# Fitting a minibinder to an ester cyclase

A tryptophan sits on one of the strands of an ester cyclase from Plantactinospora sp. KBS50, offering its broad ring to a binding partner. The surrounding site mixes nonpolar patches with arginines.

Target sequence: MSLDATGVAVGGNRTGVELVRRIVRTVVNDGDLGAVPDLFAADYVLRKAGLSVPRGPEAIKMLVRQWRDAFPDYHVEIEAVIAAGDVVACRYVASGTHRGALLGVPPTDRAFTVRGTDVHRLADGLVAESWLADDLPRILTEVGFLTPSASSRWT

The starting binder had 90 residues, forming a long acidic loop and three helices.

Starting sequence: MARRDDDDDDDDDFDDDDFFEDHEEQLRFLREMLERHLRNPPEYNQLMDFLREDVDEIDELYERDPEIRRAERRLNRRMSRRFREERRRR

Backbone model:
Amino acid sequence: MSLDATGVAVGGNRTGVELVRRIVRTVVNDGDLGAVPDLFAADYVLRKAGLSVPRGPEAIKMLVRQWRDAFPDYHVEIEAVIAAGDVVACRYVASGTHRGALLGVPPTDRAFTVRGTDVHRLADGLVAESWLADDLPRILTEVGFLTPSASSRWT
Amino acid sequence: MARRDDDDDDDDDFDDDDFFEDHEEQLRFLREMLERHLRNPPEYNQLMDFLREDVDEIDELYERDPEIRRAERRLNRRMSRRFREERRRR
Repeated sequence: MSLDATGVAVGGNRTGVELVRRIVRTVVNDGDLGAVPDLFAADYVLRKAGLSVPRGPEAIKMLVRQWRDAFPDYHVEIEAVIAAGDVVACRYVASGTHRGALLGVPPTDRAFTVRGTDVHRLADGLVAESWLADDLPRILTEVGFLTPSASSRWT
Repeated sequence: MARRDDDDDDDDDFDDDDFFEDHEEQLRFLREMLERHLRNPPEYNQLMDFLREDVDEIDELYERDPEIRRAERRLNRRMSRRFREERRRR
């Protein structure tokens, strides 16, 4: 398990990009939540509009678990990633099929493909803060999930 | 008179200062994070140039359809409540 990170004293940006690529591969795409403590700071803060989560790495584990329960084939492909100083910004394409219940709403078996953007702040080689901007509205539209609280069909 | 249990304090890990609903606040948090941690103007400009299209897309998302935005908000509230309930159960 050599990281090969580089016996190079990194000029800053490559280590952060590699960390984010590793998170996407292992935590998000593989669902390996056991890797989270090695990748995220103990005082990690996750910031997403409308979402209240606990501080610490458990926030990302809860979010990923919930998401992959609804979309077992959820997959993220990075389109572009850039680091400057201790900040890494990542533009991605995500896809999945609604095969599991999403917060109690039955699956529709429809698929989605959307773009999203995440920005991470690093500290001591770990992700300390994330700013997440997924396209949940488009996901909901593409999987046919419209105003779930108004539909008795799903309760 | 019945009292509600609205001062439940068992959620010390949840910080209300981290919560926001408004996309203008979301963009403000991003700018503040970048300004706080990227004090080198070239680095700040490089990231802002990279994010310009993404910021425009975020603005478009929140203008697209009020009914879809309400559905998104309801799902996020359900998710947030589930996270709190899971922490309480241990």

All structures were modelled, and every effect on binding was computed from them rather than measured. Each design was built from the best so far, the working design, and compared with it.

## Design 1: L75F

With L75F, in helix 3, predicted affinity rose. The leucine had touched the target's Leu103, Leu140 and Phe145. Phenylalanine gave up Phe145 but added Trp67, Leu102 and Leu136, spreading across a nonpolar patch chemically suited to its ring. The replacement was kept.

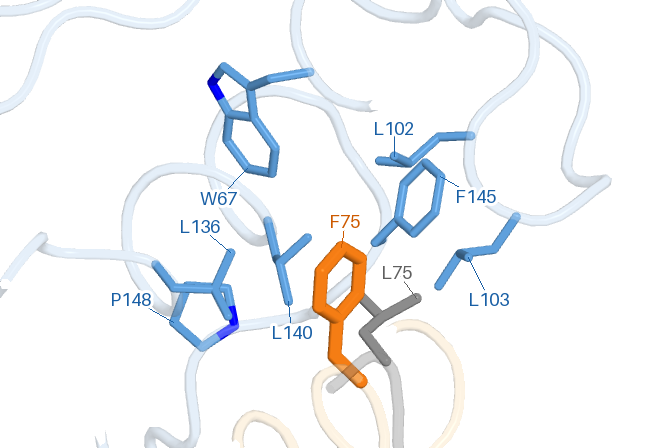
L75F, with the old side chain gray, the new one orange, and target residues including Trp67, Leu103 and Leu140 blue. The close-ups each come from a single predicted structure, whose polar contacts are dashed; the text goes by what most predictions agree on, which may be fewer bonds.

## Design 2: L27M, L30D, E43K, F83Y

Together, L27M, L30D, E43K and F83Y were predicted to destabilize the complex. In helix 1, Asp30 lost the target's Val119 and put a charge against Trp131, a plausible cost, while Met27 found no lasting partner. Binder residues Lys43 and Tyr83 gained hydrogen bonds to the target backbone, but the set was dropped.

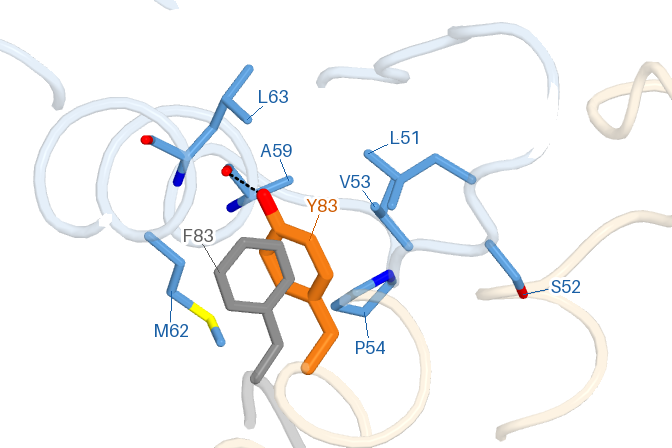
F83Y among target residues including Leu51, Val53, Ala59, Met62 and Leu63.

## Design 3: F20Q

Predicted affinity fell with the loop replacement F20Q. Phenylalanine had rested against the target's Arg47, Lys48 and Ala49, with a backbone hydrogen bond to Gly50. Glutamine held none of these, and binder neighbours Asp18 and Phe19 also lost contacts, suggesting that the ring anchored this stretch.

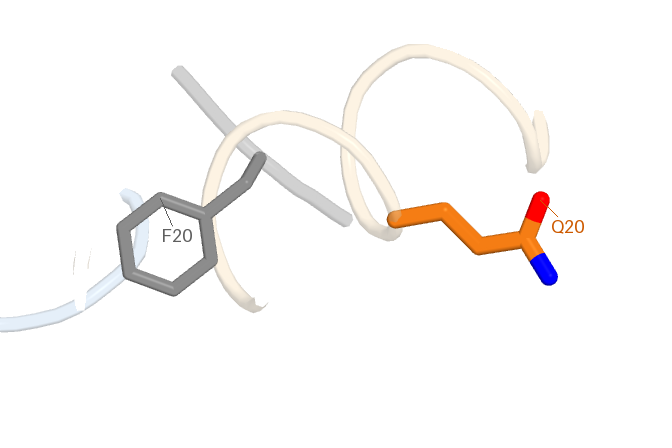
F20Q, with the old binder overlaid on the new pose and no target residue near enough to draw.

## Design 4: F83R

F83R, in helix 3, sharply decreased predicted affinity. The ring had nestled among the target's Leu51, Val53, Met62, Leu63 and Gln66, whereas arginine reached only Val53 and Pro54. This largely hydrophobic patch probably offered little to compensate a charged group for leaving water.

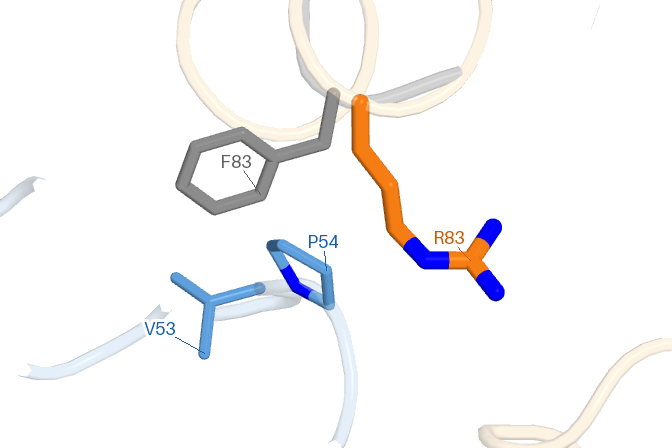
F83R beside target Val53 and Pro54, with the old binder overlaid on the new pose.

## Design 5: M79I

M79I, one turn earlier, was predicted to destabilize the complex. Isoleucine retained the target's Leu51 and Leu103 but lost Gln66, as did the binder's Phe83 and Glu86. A long, flexible methionine may have fitted better than a shorter, branched side chain.

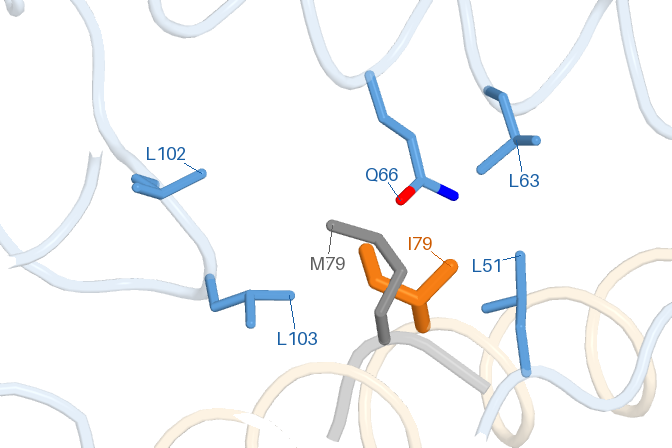
M79I with target Leu51, Leu63, Gln66, Leu102 and Leu103.

## Design 6: L51D

Predicted affinity fell steeply after L51D in the binder's helix 2. Leucine had packed against the target's Val119; aspartate made no lasting contact, and the binder shifted, losing loop contacts too. The charge probably disrupted hydrophobic packing that helped seat the helix.

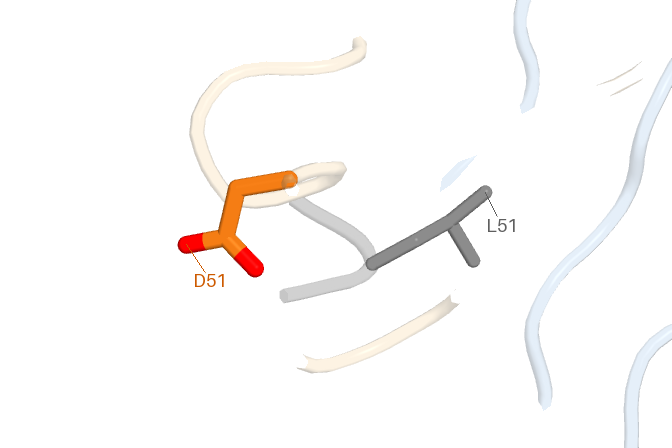
L51D, with the old binder superimposed on the new pose and no target residue close enough to show.

## Design 7: F29Y

F29Y, in helix 1, left predicted affinity essentially unchanged. Phenylalanine had only grazed the target's Trp131, while tyrosine leaned on Arg47. The new contact brought no clear benefit, so the binder kept Phe29.

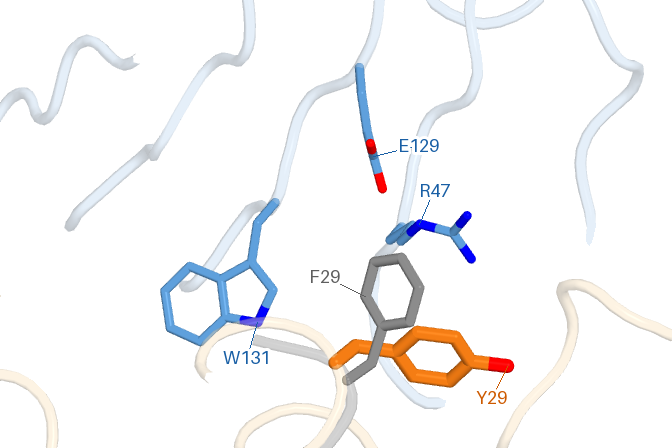
F29Y near target Arg47, Glu129 and Trp131.

## Design 8: D22A

With D22A, in the loop, predicted affinity decreased. Both residues merely brushed the target around Ala49, so direct contacts did not explain the result. The binder's Asp18 and Phe19 lost contacts, however, hinting that aspartate helped shape the loop.

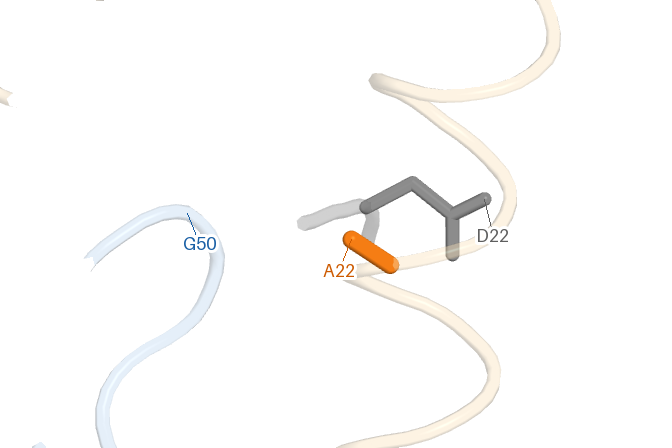
D22A beside target Gly50.

## Design 9: F50W

F50W, in helix 2, was predicted to stabilize the complex. Tryptophan stayed against the target's Ala80, Ile82 and Arg91, although it lost Ala89 and a backbone hydrogen bond to Arg91. Its broader ring may have covered the strand surface better, but the contacts alone did not account for the gain. Trp50 joined Phe75 in the working design.

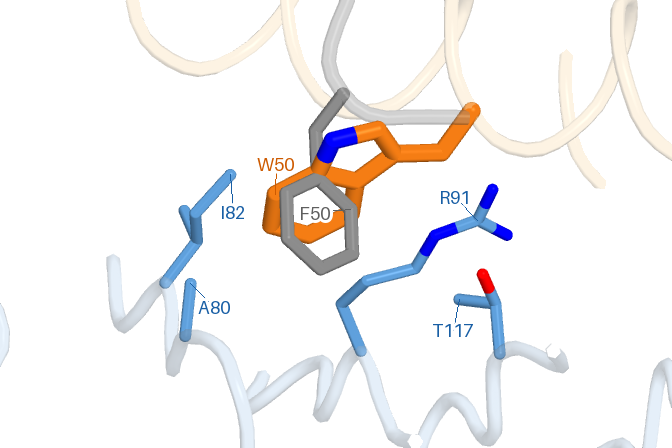
F50W with target Ala80, Ile82, Arg91 and Thr117, the old binder overlaid on the new pose.

## Design 10: F14L, E21D, W50F, E72P

Combining F14L, E21D, W50F and E72P made predicted affinity fall sharply. The binder shifted: Leu14 lost the target's Ser52, Val53 and Pro54, and Asp21 had no steady partner. W50F reversed the previous improvement. Proline, which lacks a backbone amide hydrogen, may have strained helix 3 despite retaining the target's Leu136 and Pro137. These effects could not be separated.

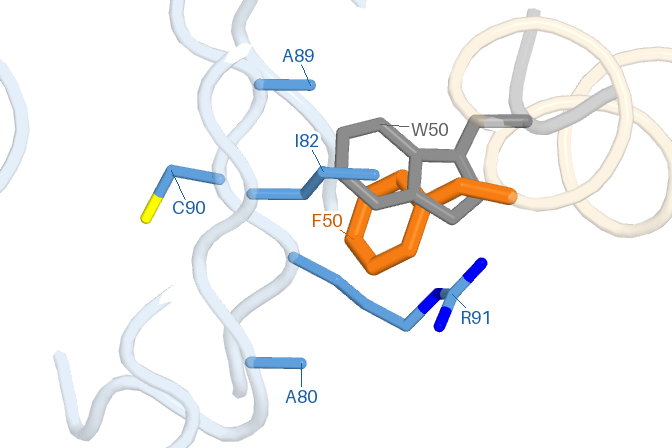
W50F near target Ala80, Ile82, Ala89 and Arg91, with the old binder overlaid on the new pose.

## Design 11: E21D, Q26E, L34F, L51F

Predicted affinity decreased with E21D, Q26E, L34F and L51F. In helix 1, Glu26 lost a hydrogen bond to the backbone of target Leu132, plausibly because glutamate lacks glutamine's side-chain donor. The binder's Asp21 remained peripheral, while its Phe34 packed against target Val87 and Val119 and its Phe51 stayed on target Thr117. No single cause was isolated.

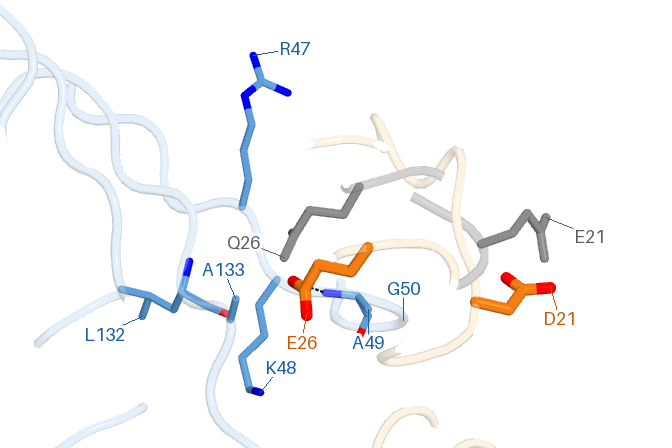
Q26E and E21D with target residues including Ala49, Gly50, Leu132 and Ala133.

## Design 12: D13Y, L47M, E72W, N76L

D13Y, L47M, E72W and N76L were predicted to destabilize the complex severely. In the binder's helices, Met47, Trp72 and Leu76 all broadened their nonpolar contacts. In its loop, Tyr13 let go of the target's Pro54 and Arg55, and neighbouring contacts disappeared too. Whichever replacement was responsible, extra packing did not rescue the set.

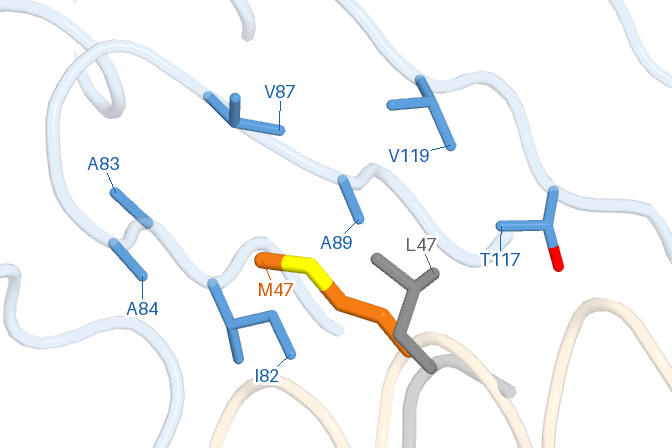
L47M among target residues including Ile82, Ala83, Val87 and Ala89.

## Design 13: F75A

Predicted affinity held about steady with F75A. Alanine touched only the target's Leu103, abandoning the rest of the patch around Trp67 and Leu140. The contacts did not explain this tolerance, which cautions against attributing the L75F gain simply to size. The working design retained Phe75.

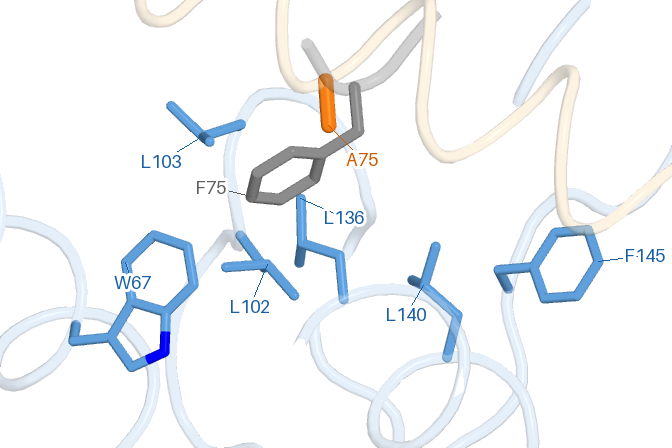
F75A facing target Trp67, Leu102, Leu103, Leu136, Leu140 and Phe145.

## Design 14: D13E

The loop replacement D13E made little difference to predicted affinity. Glutamate preserved the charge but lost the target's Pro54 and the backbone hydrogen bond with Arg55, suggesting that these contacts were dispensable. It was not carried forward.

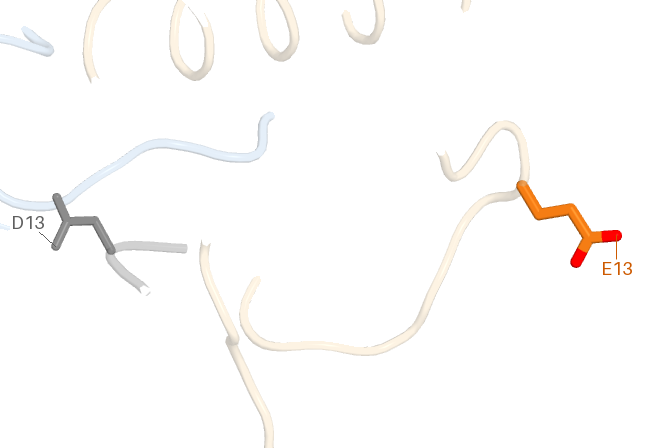
D13E, with the old binder overlaid on the new pose and no target residue within drawing range.

## Design 15: W50R, E67R, F75E, F83V

With W50R, E67R, F75E and F83V, predicted affinity fell. The binder's Arg50 approached the like-charged target Arg115, its Glu75 brought a charge to a nonpolar patch, and its Val83 no longer reached target Leu51. Any of these could have outweighed the new hydrogen bond from binder Arg67 to the backbone of target Leu146.

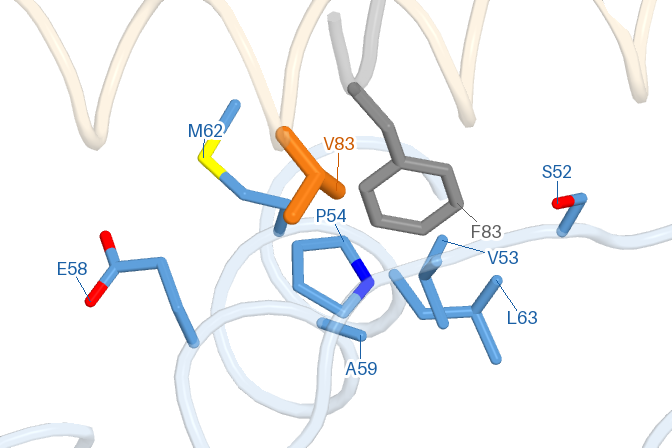
F83V beside target residues including Val53, Pro54, Ala59 and Met62.

## Design 16: D15N, M33F, L47I, I68L

With D15N, M33F, L47I and I68L, predicted affinity increased. In helix 1, Phe33 kept methionine's contact with the target's Trp131 and extended to Val87 and Arg121. Binder Asn15 traded a salt bridge with target Arg55 for a backbone hydrogen bond with Val53. Binder Ile47 exchanged target Val119 for Ile82, while binder Leu68 kept the same partners. The wider aromatic packing may have helped, but the gain belonged to the set, and all four were kept.

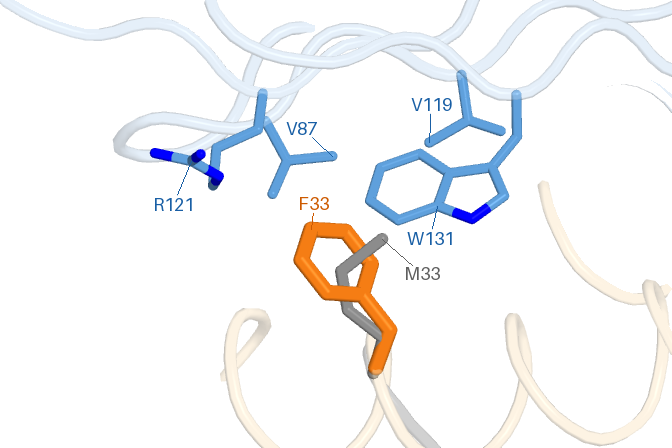
M33F against target Val87, Val119, Arg121 and Trp131.

## Design 17: E43D

E43D, in helix 2, left predicted affinity about level. Both acidic side chains touched the target's Ile82, so the length apparently mattered little. The binder kept Glu43.

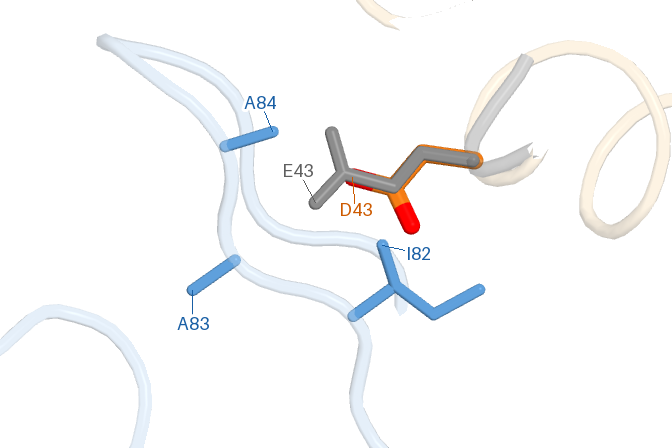
E43D near target Ile82, Ala83 and Ala84.

## What this target wants

Design 16 was the best overall, with predicted affinity far above the start and a confidently modelled interface. It carried D15N, M33F, L47I, F50W, I68L and L75F.

Final sequence: MARRDDDDDDDDDFNDDDFFEDHEEQLRFLREFLERHLRNPPEYNQIMDWLREDVDEIDELYERDPELRRAERRFNRRMSRRFREERRRR

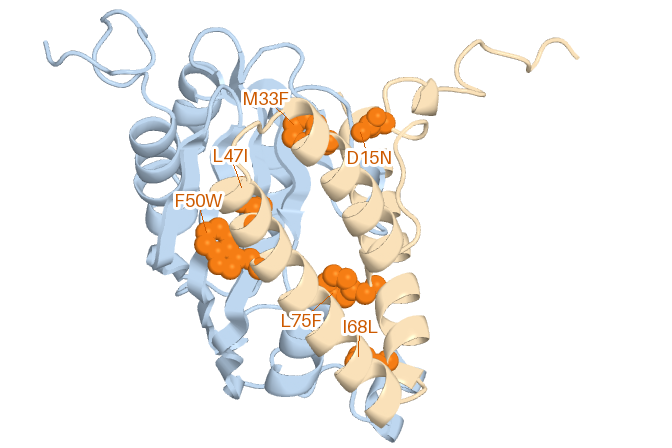
The final complex, with the target pale blue, the binder pale orange, and side chains that differ from the start as orange spheres.

The predictions favored hydrophobic side chains at several places on the binder. Against the target's strands, they preferred tryptophan at binder position 50 and leucine at 51. In helix 3, they preferred flexible Met79 and aromatic Phe83; phenylalanine also beat leucine at 75, although alanine later did about as well. The binder's Asn15, Phe33, Ile47 and Leu68 were supported only as a group. Its loop did better with a ring at 20 and aspartate at 22, while positions 13, 29 and 43 tolerated conservative replacements.

Above all, the predictions argued against putting a charge at binder position 51 or 83. They also disfavored the shorter, branched isoleucine at 79 and replacements that loosened the loop from the target's Arg47 and Gly50.